The target is a four helix bundle protein from the Microgenomates group.

Target sequence: MIRDVTDLEVYKESLRLLPDLYNFTKKLPKSEYDLVLQVKRSSKSIASNISEGFAKRVSDKEFKRFLKIAIGSSDEVITHLRMIAIVQPKLFLEAKNLAEKYKVLSKRINSLHTHWQSGGTF

Starting binder sequence: GDEEYAAKLAEMFELERRTVEAVVAAMEKHPDDPAKGKTLTDILLILAITGDNGDVSYVPEYKQLLEIAEKILAAQ

A model of the two together, with the target as the first chain:
């Protein structure tokens, strides 16, 4: 039974990835400060949008709208990690591995978006 | 079958790892060569956009990328 946003696996995973992402960004040089800010903002926005959509879940349409925004934020994290991999080649493999975790998260959020129905199971 | 796919996927990841190592070393060896720098950056771009979908059809291309990176690394 889903009674709180903390019952959603995608919400828990969006938070669970934050320490790994934040620790990774500490490895970037100060010259990449803009990329660090952008990827951190996008990563936090995943959980924030899932939570806001869940609060509005009386409307399936509104919850699904925020799930789409959360997918967009997750895909933005993936893009920023690819940028890091190209401009900081020594970090390529670590950036790619982290991007793969967010790709899995995006797919799971998309599955929730596709299958969400109020009063249904998921 | 699944064993063949898993073996090809492992090969693809190993080719990627070796290619990135060769690219990093080649960039350090040729820091002031714009043509080599562009080629090495293009290799990273290809790896970044093709490396996360499990499509093992890229194995032959990844072999070519490794050869290119190693040739640049070996150059005077």
């Amino acid at each position: 039974m889903i009674r709180d946003v903390t019952d959603l696996e995608v919400y828990k995973e969006s938070l669970r990835l934050l320490p790994d992402l934040y620790n990774f960004t500490k490895k970037l040089p100060k010259s990449e400060y803009d990329l660090v800010l952008q990827v951190k903002r996008s990563s936090k926005s995943i959980a924030s949008n899932i939570s806001e959509g869940f609060a509005k879940r009386v409307s399936d349409k509104e919850f699904k709208r925020f799930l789409k925004i959360a997918i967009g934020s997750s895909d933005e994290v993936i893009t920023h990690l690819r940028m890091i991999a190209i401009v900081q080649p020594k970090l390529f493999l670590e950036a790619k591995n982290l991007a793969e975790k967010y790709k899995v998260l995006s797919k799971r959020i998309n599955s929730l978006h596709t299958h969400w129905q109020s009063g249904g199971t998921f | 079958g699944d064993e063949e796919y898993a073996a090809k996927l492992a090969e693809m990841f190993e080719l990627e790892r070796r290619t990135v190592e060769a690219v990093v070393a080649a960039m350090e060896k040729h820091p002031d060569d714009p043509a080599k720098g562009k080629t090495l950056t293009d290799i990273l771009l290809i790896l970044a956009i093709t490396g996360d979908n499990g499509d093992v059809s890229y194995v032959p291309e990844y072999k070519q990328l490794l050869e290119i990176a190693e040739k640049i690394l070996a150059a005077q």

All structures and changes in binding described here are computational predictions, and none has been measured experimentally.

## Mutant 1: I49→T

The mutation I49→T, in the binder's second helix, is predicted to boost binding over the starting design. Neither isoleucine nor the smaller, more polar threonine keeps a steady contact with the target here. The binder shifts on the target, but the contacts at this position do not explain the gain. This mutant becomes the working design.

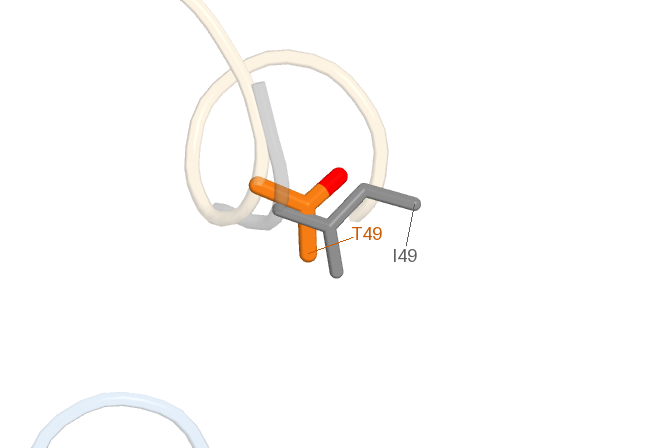
Binder mutation I49→T, with the old side chain in gray and the new one in orange; target residues, blue in these close-ups, are too distant to appear here. Throughout, dashed lines are the polar contacts of just the one model drawn; the discussion ignores those that don't recur across predictions.

## Mutant 2: L45→I and N53→L

With L45→I in helix 2 and N53→L in the following loop, predicted affinity rises sharply. Binder L45 only grazes target I86, whereas I45 rests against it. In the loop, N53 hydrogen-bonds to target K107. L53 instead lies against target E100, K103 and K107 and makes a backbone hydrogen bond with E100. Elsewhere, binder Y62 gains a hydrogen bond to target K96, and binder M27 leaves target P89.

Glutamate and lysine carry their charges on hydrocarbon stems, which may give leucine a nonpolar surface to cover. The gain cannot be assigned to either mutation alone, and both enter the working design.

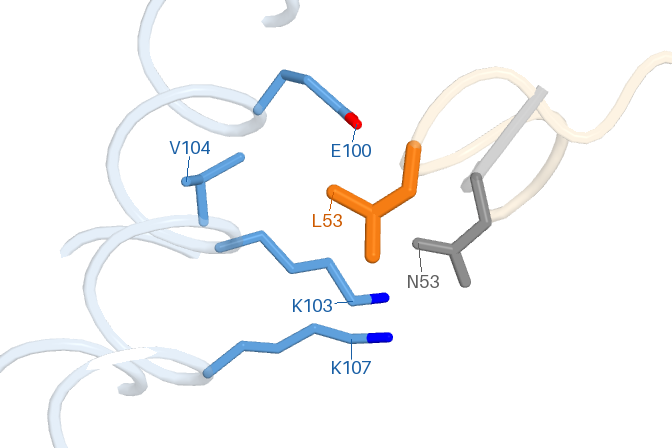
Binder mutation N53→L, with target E100, K103, V104 and K107.

## Mutant 3: K71→A

K71→A, in the binder's third helix, ranks lower than the working design. Neither side chain has a lasting contact with the target, so the interface offers no direct explanation. K71 stays.

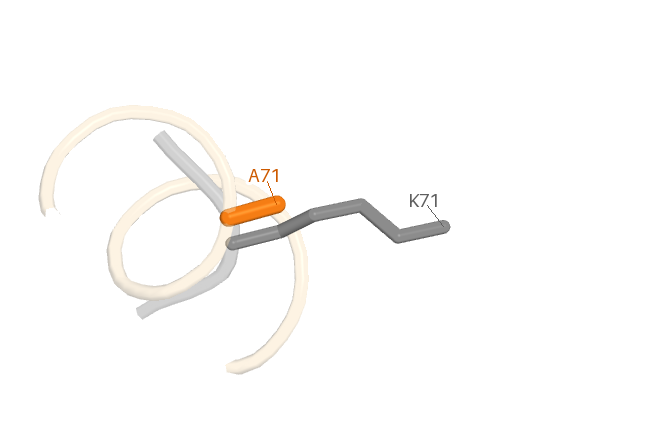
Binder mutation K71→A, with no target residue near enough to draw.

## Mutant 4: L53→E and Y62→Q

Combining L53→E in the loop with Y62→Q in helix 3 is expected to give a much weaker binder. E53 forms a salt bridge with target K107, but gives up leucine's close fit against target E100, K103 and K107 and the backbone hydrogen bond with E100. The shorter Q62 loses tyrosine's hydrogen bond to target K96. The new charge pair apparently cannot offset these losses, although their separate costs are unknown. Neither mutation is kept.

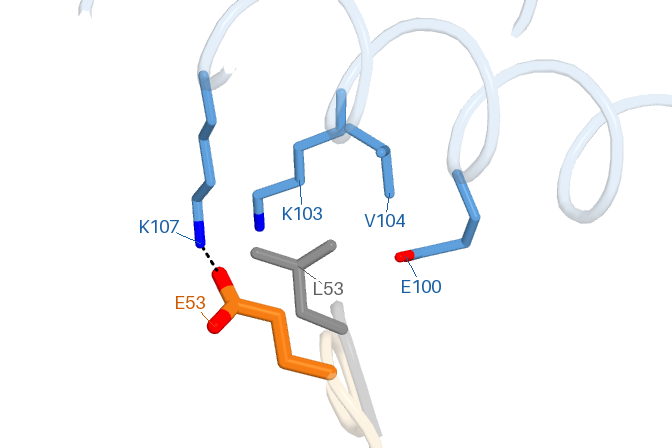
Binder mutation L53→E beside target E100, K103, V104 and K107.

## Mutant 5: E16→M and T41→N

The mutant carrying E16→M in helix 1 and T41→N in helix 2 comes out far behind in the prediction. Binder E16 lies along target F92, L93 and K96 and forms a salt bridge with K96. The mutant docks differently, placing M16 against target R82, M83 and I86, while N41 lacks the faint contact T41 has with target I86. Losing the salt bridge may help dislodge the binder, but the two effects are not separated. The working design is unchanged.

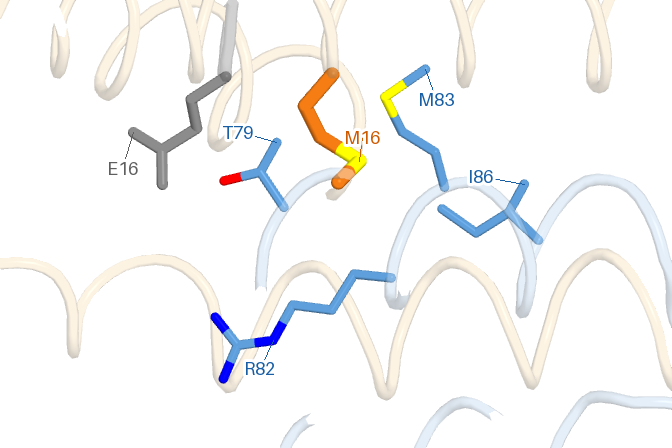
Binder mutation E16→M near target T79, R82, M83 and I86, with the old binder overlaid on the new pose.

## Mutant 6: L44→I

L44→I, in helix 2, is predicted to diminish binding greatly. Both isomers touch the nonpolar target residues I86, P89 and F92, but the surrounding interface changes. Binder M27 gains contact with target P89, and binder A48 with target R82 and I86. Backbone hydrogen bonds disappear between binder L47 and T50 and target K96, and between binder L53 and target E100. Isoleucine branches closer to the backbone, which may change how the helix sits and pull those bonds out of alignment. L44 stays.

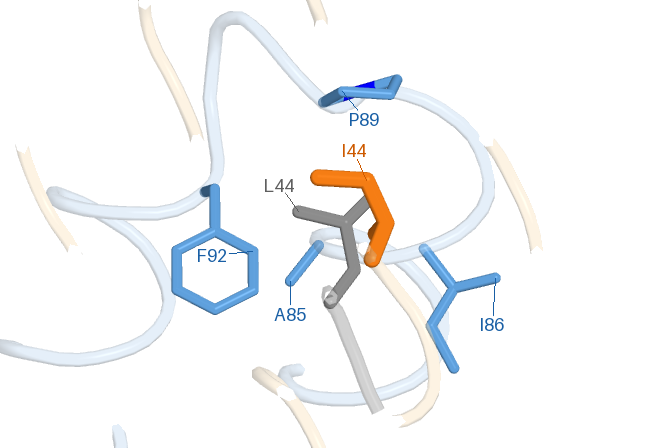
Binder mutation L44→I among target A85, I86, P89 and F92.

## Mutant 7: E28→Q and A48→L

Predicted affinity falls steeply with E28→Q in helix 1 and A48→L in helix 2. Neutral Q28 loses the salt bridge to target K90. Binder A48 touches target F92 and has a backbone hydrogen bond with target R82. The larger L48 reaches target R82, A85, I86, F92 and K96 but lacks that bond.

Binder L44 and I45 also lose target I86, although binder M27 gains target P89. Leucine may be wedging its neighbours away, but the missing salt bridge could matter too. Both mutations are dropped.

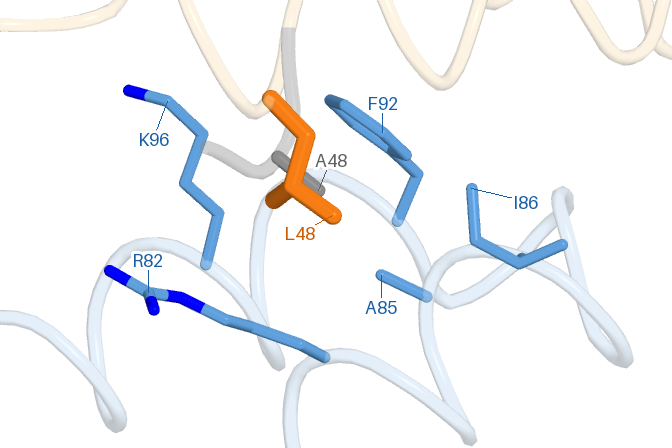
Binder mutation A48→L, with target R82, A85, I86, F92 and K96.

## Mutant 8: L53→R

The loop mutant L53→R is expected to be a weaker binder. Arginine touches target E100, but loses the backbone hydrogen bond there and the contacts with target K103 and K107, whose positive charges may disfavor it. Binder L44, T50 and D52 also lose interactions with target I86, K96 and K103, respectively, while binder M27 picks up target P89. The working design keeps L53.

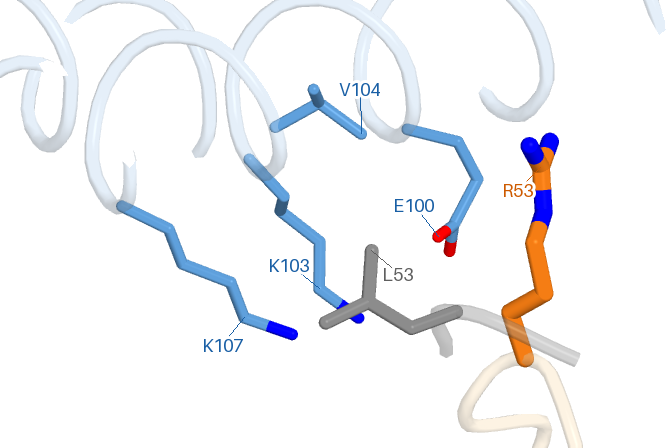
Binder mutation L53→R near target E100, K103, V104 and K107.

## Mutant 9: E16→D

E16→D, in helix 1, ranks far lower. Aspartate keeps the negative charge but is one carbon shorter, so it may be less able to match glutamate's fit along target F92, L93 and K96. The prediction cannot place this mutant reliably on the target, leaving its contacts unknown. E16 is retained.

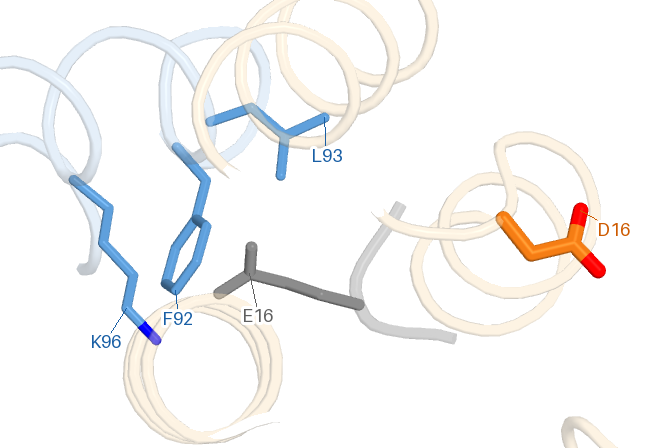
Binder mutation E16→D, overlaid on the earlier design's pose beside target F92, L93 and K96.

## Mutant 10: T50→K and G54→E

Together, the loop mutations T50→K and G54→E are predicted to diminish binding substantially. K50 loses the backbone hydrogen bond with target K96. Where G54 just brushes target E100, E54 brings a negative charge close to that acid, probably causing repulsion.

Backbone hydrogen bonds from binder L47 to target K96 and from binder A48 to target R82 also vanish. Binder D52 trades its packing against target K103 for a backbone hydrogen bond, and binder M27 meets target P89. Either mutation could drive the decline, and neither is carried forward.

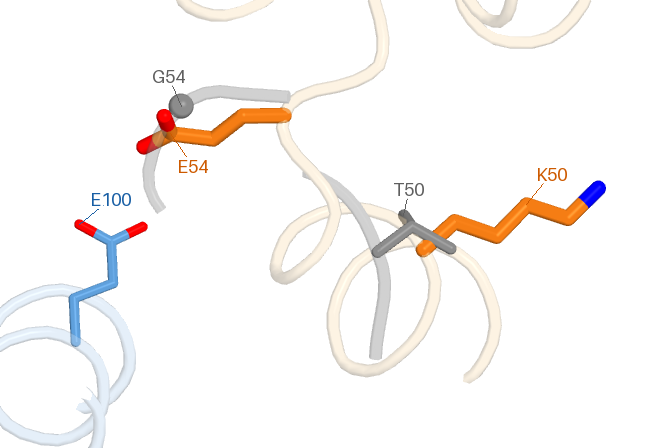
Binder mutations G54→E and T50→K, with target E100.

## Mutant 11: L53→K

With L53→K in the loop, predicted affinity falls a long way. Lysine makes only glancing contact with target K103, replacing leucine's fit across target E100, K103 and K107 and its backbone hydrogen bond. Binder L44 loses target I86, and binder L47 and T50 lose their backbone bonds with target K96. A positive charge near the target's lysines plausibly unsettles the loop. The mutation is not kept.

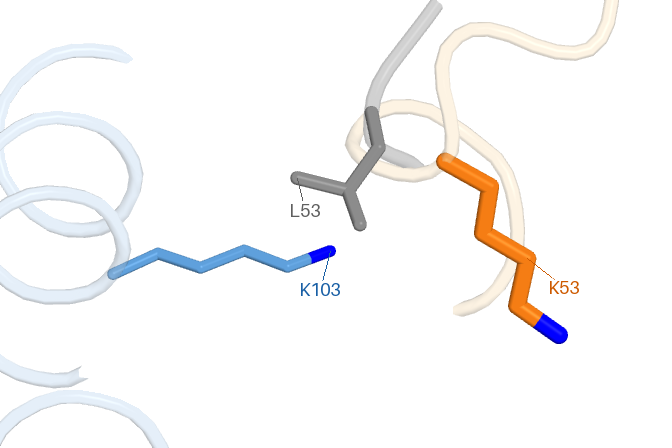
Binder mutation L53→K near target K103, with the old binder superimposed on the new pose.

## Mutant 12: A48→K

A48→K, in helix 2, is expected to make a far weaker binder. Alanine fits against target F92, with a backbone hydrogen bond to target R82. No dependable bound arrangement emerges for the mutant, so crowding and repulsion from R82 are only possible explanations. A48 stays.

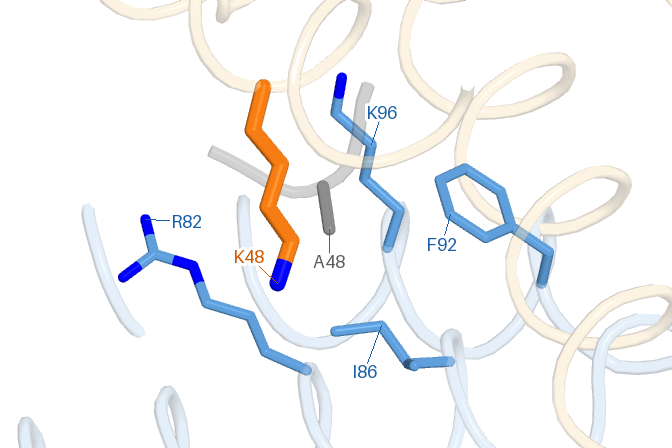
Binder mutation A48→K, placed on the earlier design's pose with target R82, I86, F92 and K96.

## Mutant 13: L53→A

The loop mutant L53→A comes out behind in the prediction. Alanine preserves the backbone hydrogen bond with target E100 but is too short to lie across target E100, K103 and K107. This suggests that leucine's nonpolar side chain contributes something beyond the backbone bond. L53 remains in the working design.

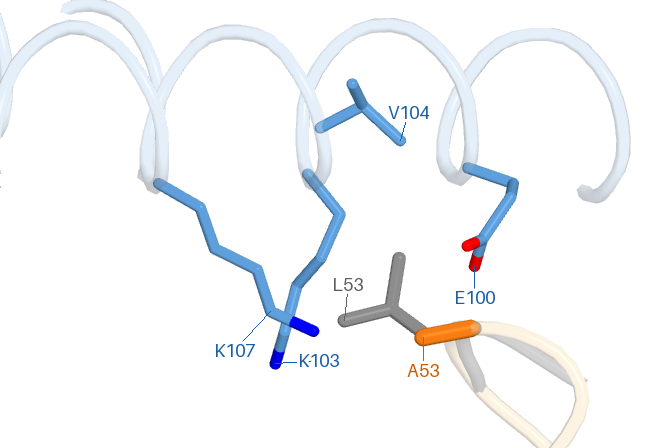
Binder mutation L53→A facing target E100, K103, V104 and K107.

## Mutant 14: F13→K

F13→K, in helix 1, ranks higher than the working design. Phenylalanine has no persistent target contact, whereas lysine forms a salt bridge with target E100. Its long, positively charged side chain appears to recruit an unused position into the interface. K13 joins the working design.

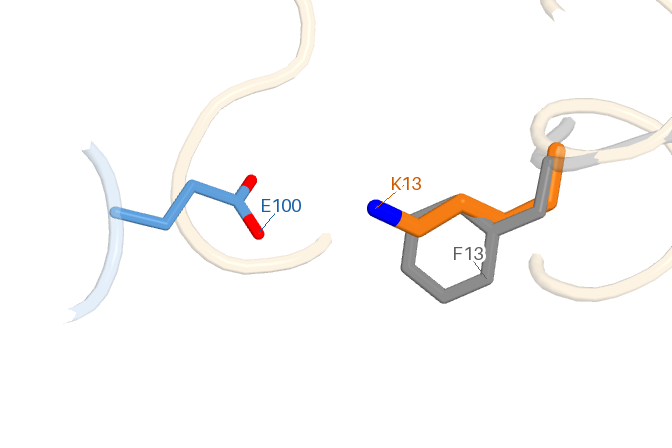
Binder mutation F13→K, with target E100.

## Mutant 15: A48→R

A48→R, in helix 2, is predicted to diminish binding severely. In place of alanine's compact contact with target F92 and backbone bond with target R82, arginine spreads over target R82, I86, F92 and K96, bringing its positive charge near that of R82. The binder shifts, and its K13, L44 and L47 lose their links to target E100, I86 and K96, respectively. Excess bulk would fit the results for leucine, lysine and arginine alike, with repulsion a likely added cost for the last two. A48 is retained.

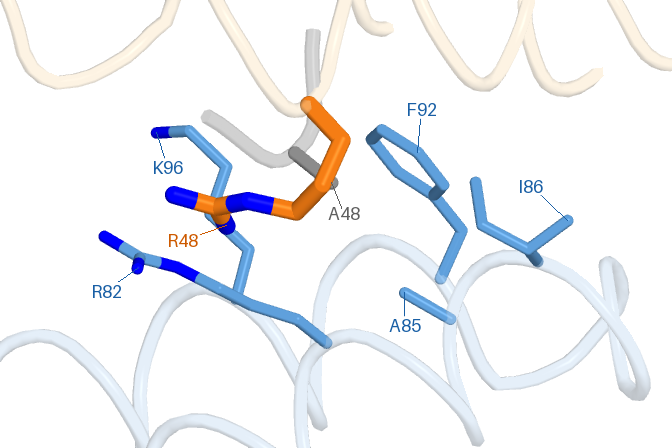
Binder mutation A48→R among target R82, A85, I86, F92 and K96.

## Mutant 16: L53→K with K13 present

Made in the working design that now carries K13, L53→K ranks far lower. Leucine's contacts with target K103 and K107 and its backbone bond with target E100 give way to a light touch on K103. Binder V20, M27 and A48 gain contacts with target L93, P89 and I86, respectively. However, the K13 salt bridge breaks, binder L44 leaves target I86, and binder L47 loses its backbone bond with target K96. The disturbance again seems to spread beyond the loop, and L53 stays.

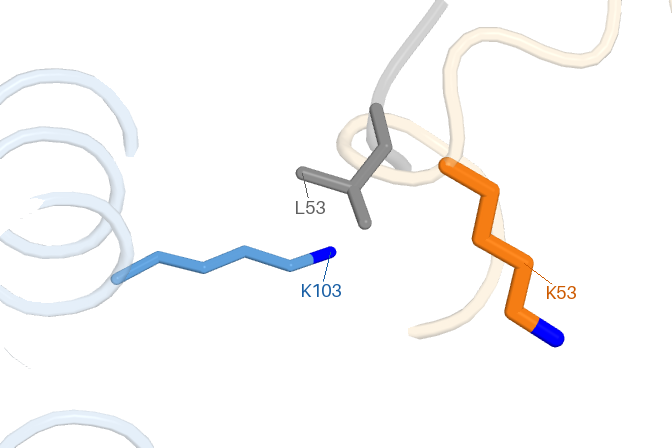
Binder mutation L53→K beside target K103, with the old binder aligned to the new pose.

## Mutant 17: E16→D with K13 present

Predicted affinity falls when E16→D is made in helix 1 alongside K13. This time the mutant can be placed, and the penalty is smaller than in mutant 9. D16 keeps the contact and salt bridge with target K96 but no longer reaches target L93, and binder K13 loses its salt bridge to target E100. Length therefore seems to matter even when charge is preserved. E16 is kept.

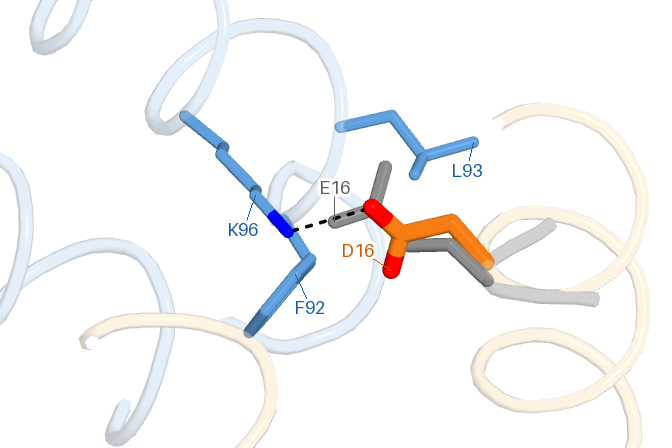
Binder mutation E16→D, with target F92, L93 and K96.

## Mutant 18: L44→V

L44→V, in helix 2, comes out far behind in the prediction. Valine still meets target I86, P89 and F92, and binder M27 and A48 gain contacts with target P89 and I86, respectively. Binder K13, however, loses its salt bridge with target E100, and binder T49 loses a contact with target R82. Like isoleucine, valine branches next to the backbone, suggesting that leucine's shape helps seat the wider interface. The mutation is dropped.

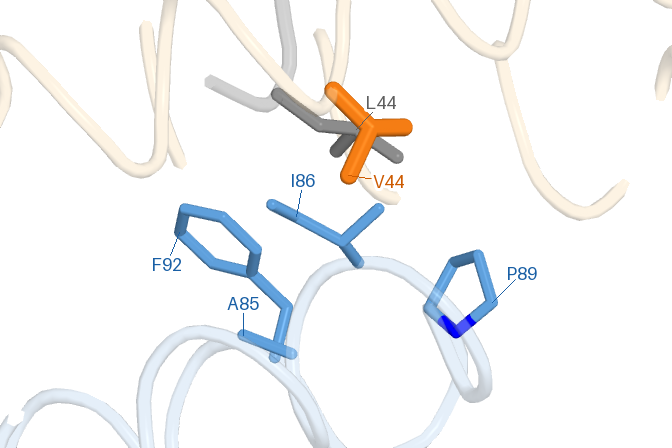
Binder mutation L44→V near target A85, I86, P89 and F92.

## The final design

Mutant 14 ranks highest overall. It carries F13→K, L45→I, I49→T and N53→L, has a confidently predicted interface, and is expected to be a much stronger binder than the starting design.

Final binder sequence: GDEEYAAKLAEMKELERRTVEAVVAAMEKHPDDPAKGKTLTDILIILATTGDLGDVSYVPEYKQLLEIAEKILAAQ

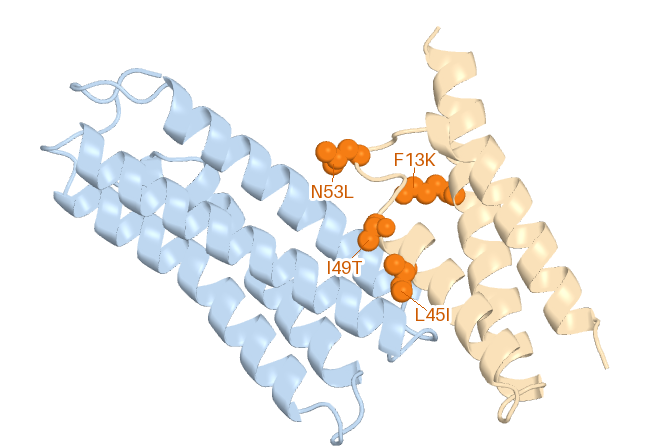
The final complex, with the target in pale blue, the binder in pale orange and the side chains that differ from the start as orange spheres.

## What this target wants from a binder

The predictions favor closely fitted nonpolar side chains over target I86, P89 and F92. Binder position 44 does best with leucine and position 48 with a small alanine. Binder V20, V24, I45 and L47 complete this patch, though none is tested alone. In the loop, leucine is the preferred residue at binder position 53, where it lies against target K103 and K107. Threonine is favored over isoleucine at binder position 49, which touches target R82 in the final design.

Around this core, the predictions favor complementary charges with enough reach: binder K13 for target E100, and binder E16 for target K96. The final interface also pairs binder E28 with target K90 and binder D52 with target R82 and K103, while binder Y62 hydrogen-bonds to target K96. The individual value of these is not isolated.

The changes to avoid are bulk at binder position 48, isoleucine or valine at 44, a charged or very small residue at 53, a shortened acid at 16, and possibly an acid at 54. Extra contacts do not ensure a higher rank, since many lower-ranked mutants gain some while losing salt bridges or the backbone hydrogen bonds made by binder L47, A48, T50 and L53.